Fitting a nanobody to a BamE domain-containing protein

How do you grip a surface where broad aromatic rings sit among small greasy side chains and charges of both signs? The rings need covering, while the charges need partners or water. That is the problem posed by our target, the outer membrane protein assembly factor BamE domain-containing protein.

Here is the target: MIGSMKTLFMAVVMTAMVGCATVGKDFATHNVDQIQIGETTRADIQEMFGEPWRTGIEDGKRTWTYGKYKWSAFGDAETTDLVVRFNQDGTVSSYVYNTTE

And here is our starting nanobody: QVQLQESGGGLVQPGGSLRLSCAASGSIFFIIAMGWYRQAPGKQREQVATILSNGNAFYADSVKGRFTISRDNAKNTVYLQMNSLKPEDTAVYYCNAGTIGYSSGLTESWGQGTQVTVSS

The predicted pose of the binder on its target:
């Protein structure tokens, strides 16, 4: 009698768990508004957010990206990311923060 | 800027088969999902199939067992094998992709569409 209810819950959970793909990892989004353009350094960014998920170069400027992206099988997307661009001297040139929250 | 180019549509008899292709190009760091939607005249666009970056595939009930989605990561291309086609499969088929760029976050892109007509 009791076992049939547990079996039903397990089947429902397994079906829901196959419905998404996630890329990236969580980062400390509460620190974003503390970034000071022209003053905050690359070392400060690493202290505030940890290792970037991705690094690159955009328009000759080094970029660090922090992001977590989720796409459901039903077409819904959840995104939270921060792209930080650095000046040649290692200070923040600009940043873009986007979230679906 | 991500461009999606569909191909493989056409006219086919009921019971026949078609294979659609969609190649993604542009500034793409990672493709989190690709899929197919369709729109018949006078109807809402509907999801047909989606393949996620983890390899999981999902299908609308109306196409399960007849359609198969697959992906060639080396070519950034998704395929839709459509078997046992029926007149109700007649629609414009649109490729869709969720992509992460080198300088952008997650964006959604759509192709221009390819016509599939199933008629005797």
């Amino acid at each position: 009698m009791i076992g049939s209810m547990k079996t039903l819950f397990m089947a429902v959970v397994m079906t829901a768990m196959v419905g998404c793909a996630t890329v990236g990892k969580d980062f400390a989004t509460h620190n974003v508004d503390q970034i000071q353009i022209g003053e905050t350094t690359r070392a400060d960014i690493q202290e505030m957010f940890g290792e970037p998920w991705r690094t690159g170069i955009e328009d000759g400027k080094r970029t660090w990206t922090y992001g977590k992206y989720k796409w459901s099988a039903f077409g819904d997307a959840e995104t939270t990311d921060l792209v930080v661009r650095f000046n040649q001297d290692g200070t923040v040139s600009s940043y873009v923060y986007n979230t679906t929250e | 800027q991500v461009q999606l180019q569909e191909s493989g549509g056409g006219l086919v008899q009921p019971g026949g088969s078609l294979r659609l292709s969609c190649a993604a190009s542009g500034s793409i760091f990672f493709i989190i999902a690709m899929g197919w939607y369709r729109q018949a005249p006078g109807k809402q666009r509907e999801q047909v199939a989606t393949i996620l970056s983890n390899g999981n595939a999902f299908y609308a009930d109306s196409v399960k067992g007849r359609f198969t989605i697959s992906r060639d990561n080396a070519k950034n291309t998704v395929y839709l094998q459509m078997n046992s086609l029926k007149p109700e499969d007649t629609a414009v088929y649109y490729c869709n992709a969720g992509t992460i760029g080198y300088s952008s976050g997650l964006t959604e892109s759509w192709g221009q569409g390819t016509q599939v007509t199933v008629s005797s």

Every structure and binding outcome I describe is computed, not measured. Numbering runs sequentially along each chain, with no antibody scheme. Swaps are always in the binder, and each round is compared with the parent sequence, the best design so far.

1. Think of F to L at position 58 with Y to Q at position 102 as a predicted upgrade to binding. In CDR2, leucine keeps target V18 and trades G19 and A73 for F74. In CDR3, position 102 loses its backbone hydrogen bond to target R54. Meanwhile, binder T50 and L52 settle against target W71, and binder Y37 hydrogen-bonds to the backbone of target A73. Better seating may explain the gain, and both swaps carry forward.

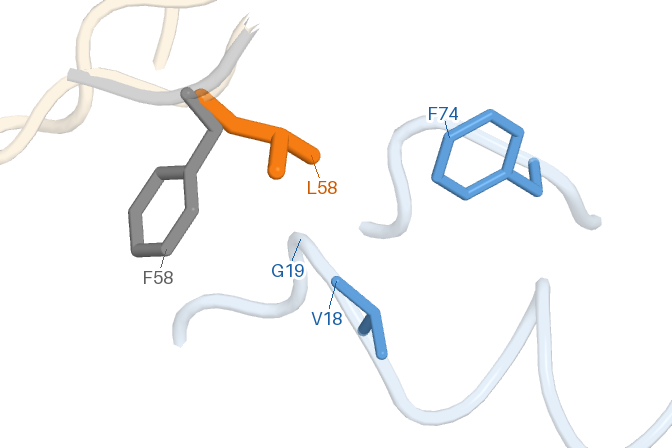
F to L at position 58 near target V18, G19 and F74, with the old side chain gray, the new one orange and target residues blue. Each close-up shows one of several predicted models, with close polar atoms joined by dashes; some don't hold up in repeat predictions, and the text doesn't count them.

2. The variant with A to T at position 33 and N to V at position 96, set against the parent sequence, is a far weaker predicted binder. A33 in CDR1 rests on target W71, which N96 in CDR3 just grazes. The variant has no reliable placement, so crowding around that ring is only a guess.

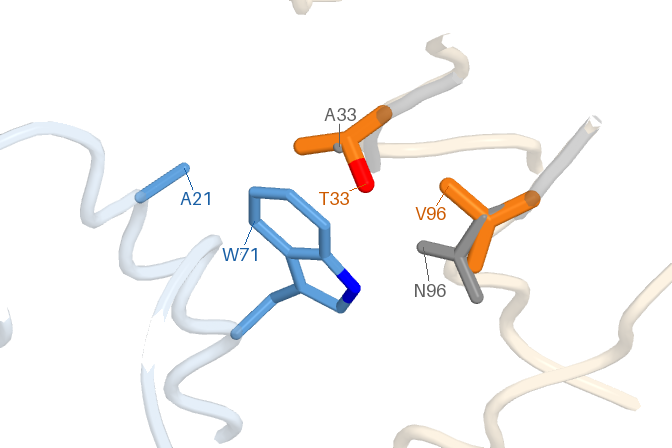
A to T at position 33 and N to V at position 96, overlaid on the earlier pose near target A21 and W71.

3. I to K at position 32 with A to I at position 97 seems to diminish modelled affinity sharply. Binder I32 lies against target A21, V23 and W71, while binder A97 only brushes that tryptophan. No convincing complex emerges. Burying a charge in that greasy patch could be costly, but the extra bulk at 97 may also matter.

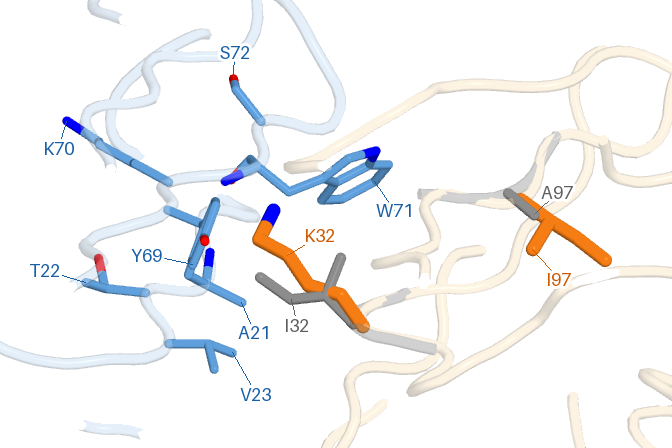
I to K at position 32 and A to I at position 97, overlaid on the earlier pose near target A21, V23 and W71.

4. Here's my read on I to W at position 32: probably a large loss in predicted affinity. Tryptophan leaves target A21 and V23, lying instead across Y69, W71, A77 and T79. The nanobody shifts, its A33 leaves target W71, and its Y37 loses the hydrogen bond. I infer that the ring is too bulky for the original seat.

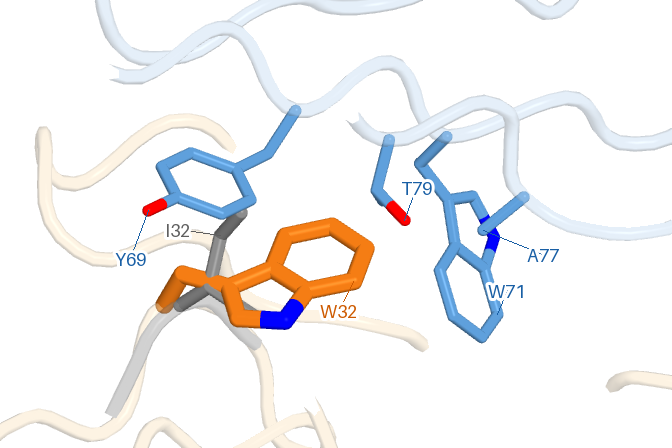
I to W at position 32, with target Y69, W71, A77 and T79.

5. When S to A at position 104 enters the parent sequence, predicted binding holds steady. This CDR3 serine skims target R54; alanine also skims T65, Y69, D81 and V83, and the backbone of binder G105 gains a hydrogen bond to target D81. These additions apparently count for little, and the parent sequence stays.

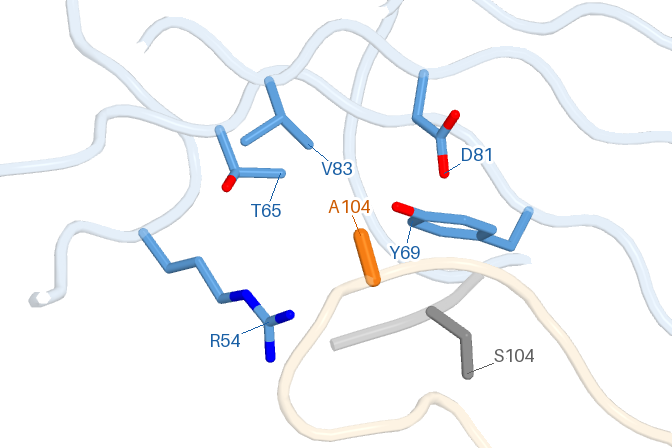
S to A at position 104, with target R54, T65, Y69, D81 and V83.

6. The change is A to T at positions 57 and 97, plus S to A at position 104. The computed verdict: stabilizing for binding. A104 repeats its light contacts, and binder G105 again bonds to target D81. Neither threonine touches the target steadily. Since A104 alone is neutral, one or both presumably contribute, though the contacts don't show how. All three swaps carry forward.

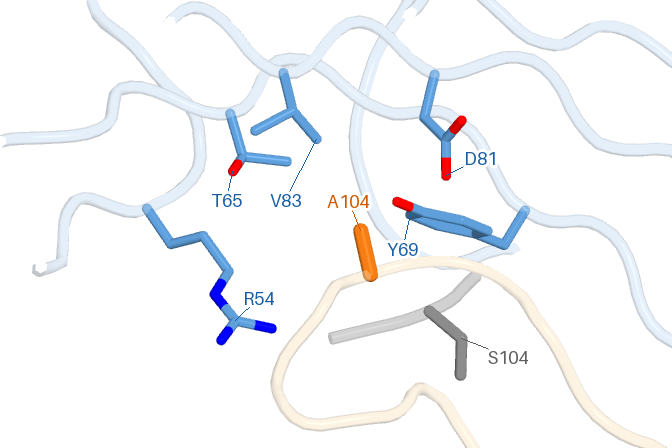
S to A at position 104, one of this round's swaps, beside target R54, Y69 and D81.

7. Think of A to Y at position 33, T to Y at position 50 and S to N at position 103 as a steep predicted downgrade. Both tyrosines still meet target W71, and the asparagine, like the serine, makes only glancing contacts. But the nanobody moves, pulling its I32 off target V23 and W71. Two large rings may overfill a space suited to small residues.

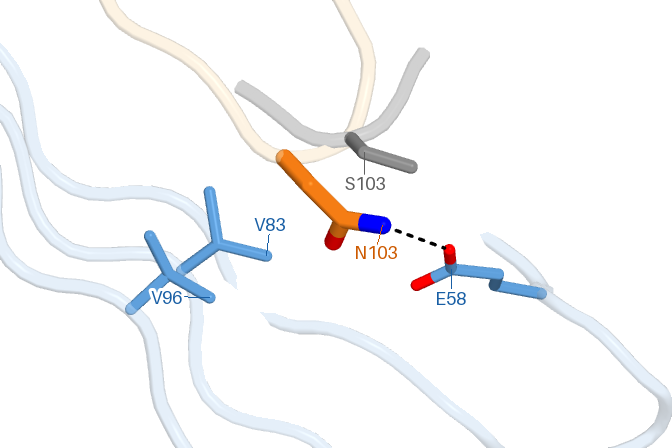
S to N at position 103, with target E58, V83 and V96.

8. The variant with L to F at position 106, set against the parent sequence, is a stronger predicted binder. This CDR3 position keeps the same target partners: Y69, W71, A77 and T79. A flat ring plausibly covers this partly aromatic patch better than branched leucine does. The swap stands alone, so it earns the credit, and it carries forward.

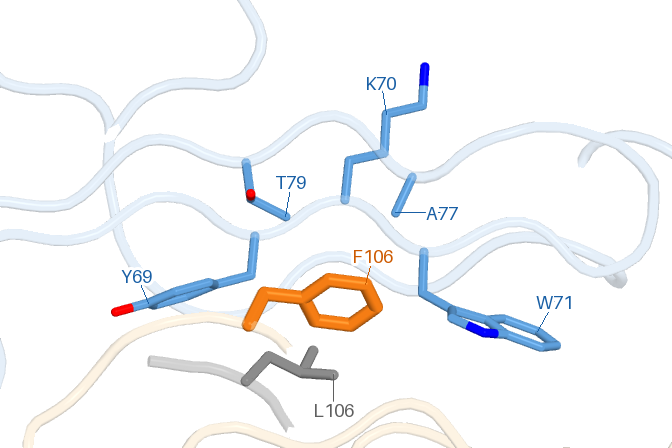
L to F at position 106, with target Y69, W71, A77 and T79.

9. F to D at position 29 with T to I at position 50 seems to cut computed affinity severely. F29 in CDR1 leans on target W53 and R54, whereas aspartate holds neither, despite the arginine's opposite charge. Isoleucine keeps target W71, but the binder slides. Losing the ring is one likely cause, though the swaps aren't separated here.

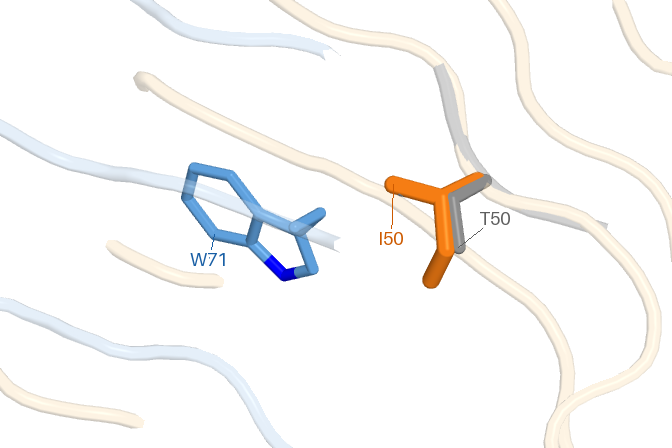
T to I at position 50, with target W71.

10. My read on T to L at position 50, N to P at position 96 and F to D at position 106: probably a heavy loss in predicted affinity. All three original residues border target W71, and the variant finds no dependable pose. Aspartate puts charge where a ring was packed, leucine adds bulk, and proline may distort the base of CDR3.

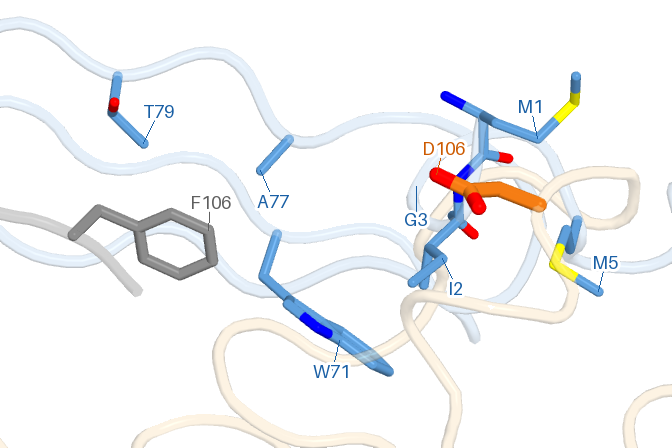
F to D at position 106, overlaid on the earlier pose near target W71, A77 and T79.

11. When F to L at position 106 and E to S at position 108 are introduced, predicted binding declines. Leucine keeps the same neighbours but undoes the swap from round 8. Serine gives up a salt bridge to target K6. The reversion could explain the drop by itself, so the bridge's worth remains open.

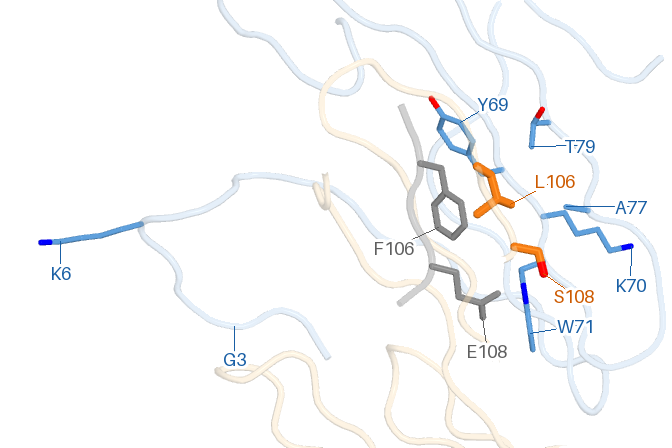
F to L at position 106 and E to S at position 108, with target K6, Y69 and W71.

12. The change is G to W at position 101 and S to K at position 103, both in CDR3. The computed verdict: destabilizing for binding. Tryptophan loses glycine's backbone hydrogen bond to target R54. Lysine replaces a hydrogen bond to target E58 with a salt bridge, while binder F106 lifts off target W71. The new charge pair apparently cannot cover those losses.

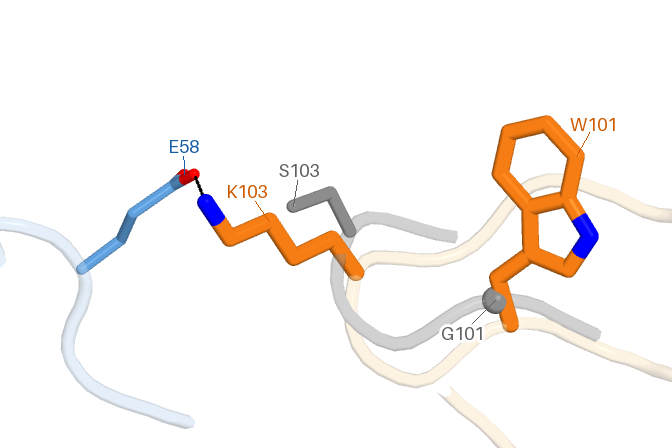
S to K at position 103 and G to W at position 101, with target E58.

13. Think of T to Y at position 50, L to V at position 58 and N to V at position 96 as a major predicted downgrade. Position 50 moves from target W71 to A73, the shorter V58 lets go of target V18 and F74, and position 96 still only grazes target W71. The pose changes, perhaps because CDR2 gains bulk in one place and loses reach in another.

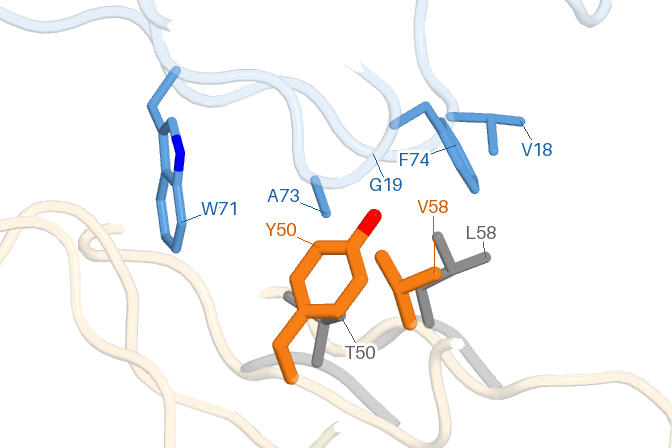
T to Y at position 50 and L to V at position 58, with target V18, W71, A73 and F74.

14. The variant with F to Q at position 29 is predicted to bind far more weakly than the parent sequence. Glutamine abandons target W53 and R54, and the nanobody repositions, its F30 moving from target V23 to R54. This lone swap suggests that the ring, lying against tryptophan and arginine, anchors CDR1.

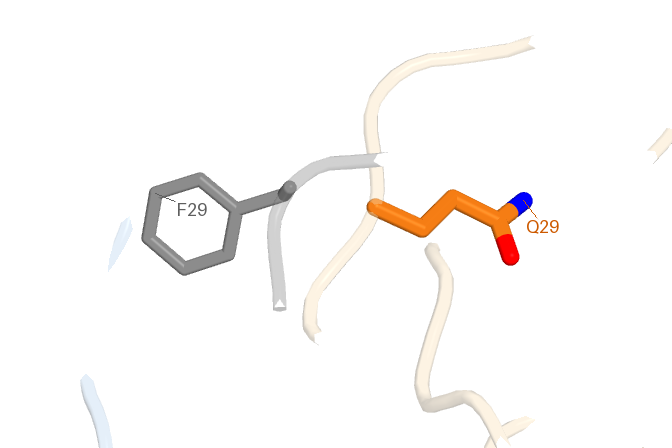
F to Q at position 29, with no target residue near enough to draw.

15. I to M at position 32 seems to leave modelled affinity intact. Methionine keeps target V23 and W71 and adds A21, T22, Y69 and K70, while binder L52 loses target A21. A flexible, greasy chain appears to fit, but more contacts bring no clear gain. Isoleucine stays.

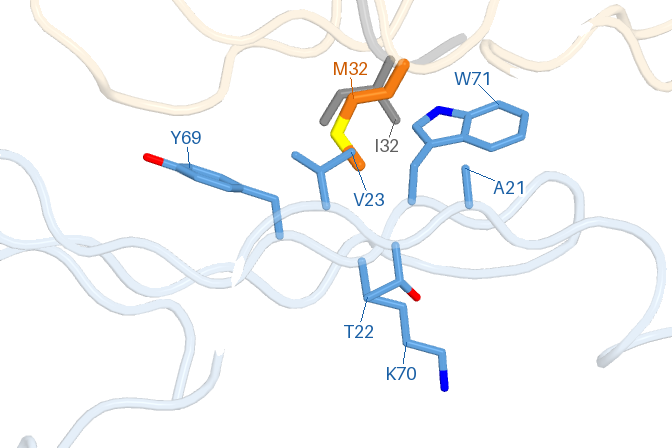
I to M at position 32, with target A21, V23, Y69 and W71.

16. Here's my read on T to M at position 50, G to H at position 105 and F to Y at position 106: probably a large loss in predicted affinity. Methionine stays on target W71. Histidine meets target N98 and loses the backbone bond to D81, which tyrosine picks up while leaving target A77. The binder shifts, loosening its F29 from target R54. Added bulk may be responsible, but I can't single out a swap.

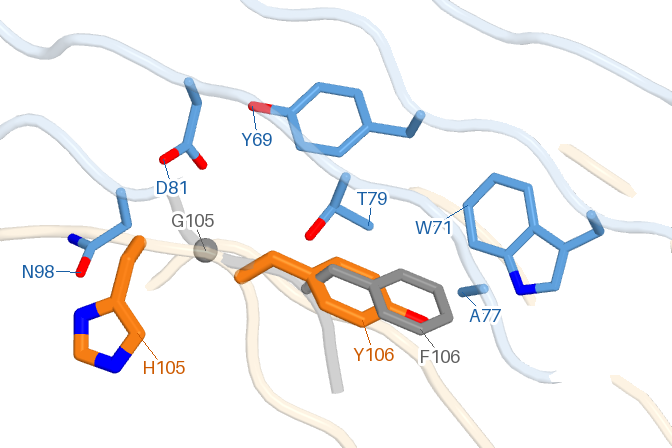
F to Y at position 106 and G to H at position 105, with target Y69, W71, D81 and N98.

The best design overall comes from round 8 and is predicted to bind far better than the start. It carries the new residues T57, L58, T97, Q102, A104 and F106.

Here is its sequence: QVQLQESGGGLVQPGGSLRLSCAASGSIFFIIAMGWYRQAPGKQREQVATILSNGNTLYADSVKGRFTISRDNAKNTVYLQMNSLKPEDTAVYYCNTGTIGQSAGFTESWGQGTQVTVSS

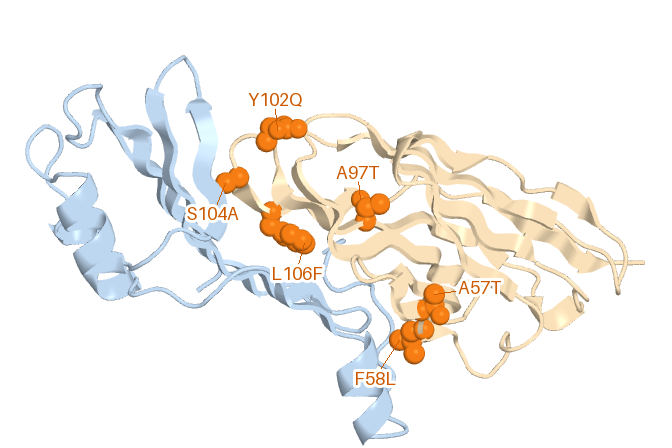
The whole final complex, with the target pale blue, the binder pale orange and side chains that differ from the start as orange spheres.

So what does this target want? The predictions favor a close, largely nonpolar collar around its W71, made from binder I32, A33, T50, L52 and F106. They favor phenylalanine at 106, another at 29 against target W53 and R54, and isoleucine or methionine at 32. Around that core, the preferred design places L58 against target V18 and F74. Binder Y37, G101, S103 and G105 hydrogen-bond to target A73, R54, E58 and D81 respectively, and binder E108 pairs with target K6.

The predictions argue against polar replacements at 29 and tryptophan at 32. They also disfavor charge at 32 or 106 and larger residues at 33, 50, 101 or 105, although that evidence comes only from combined swaps.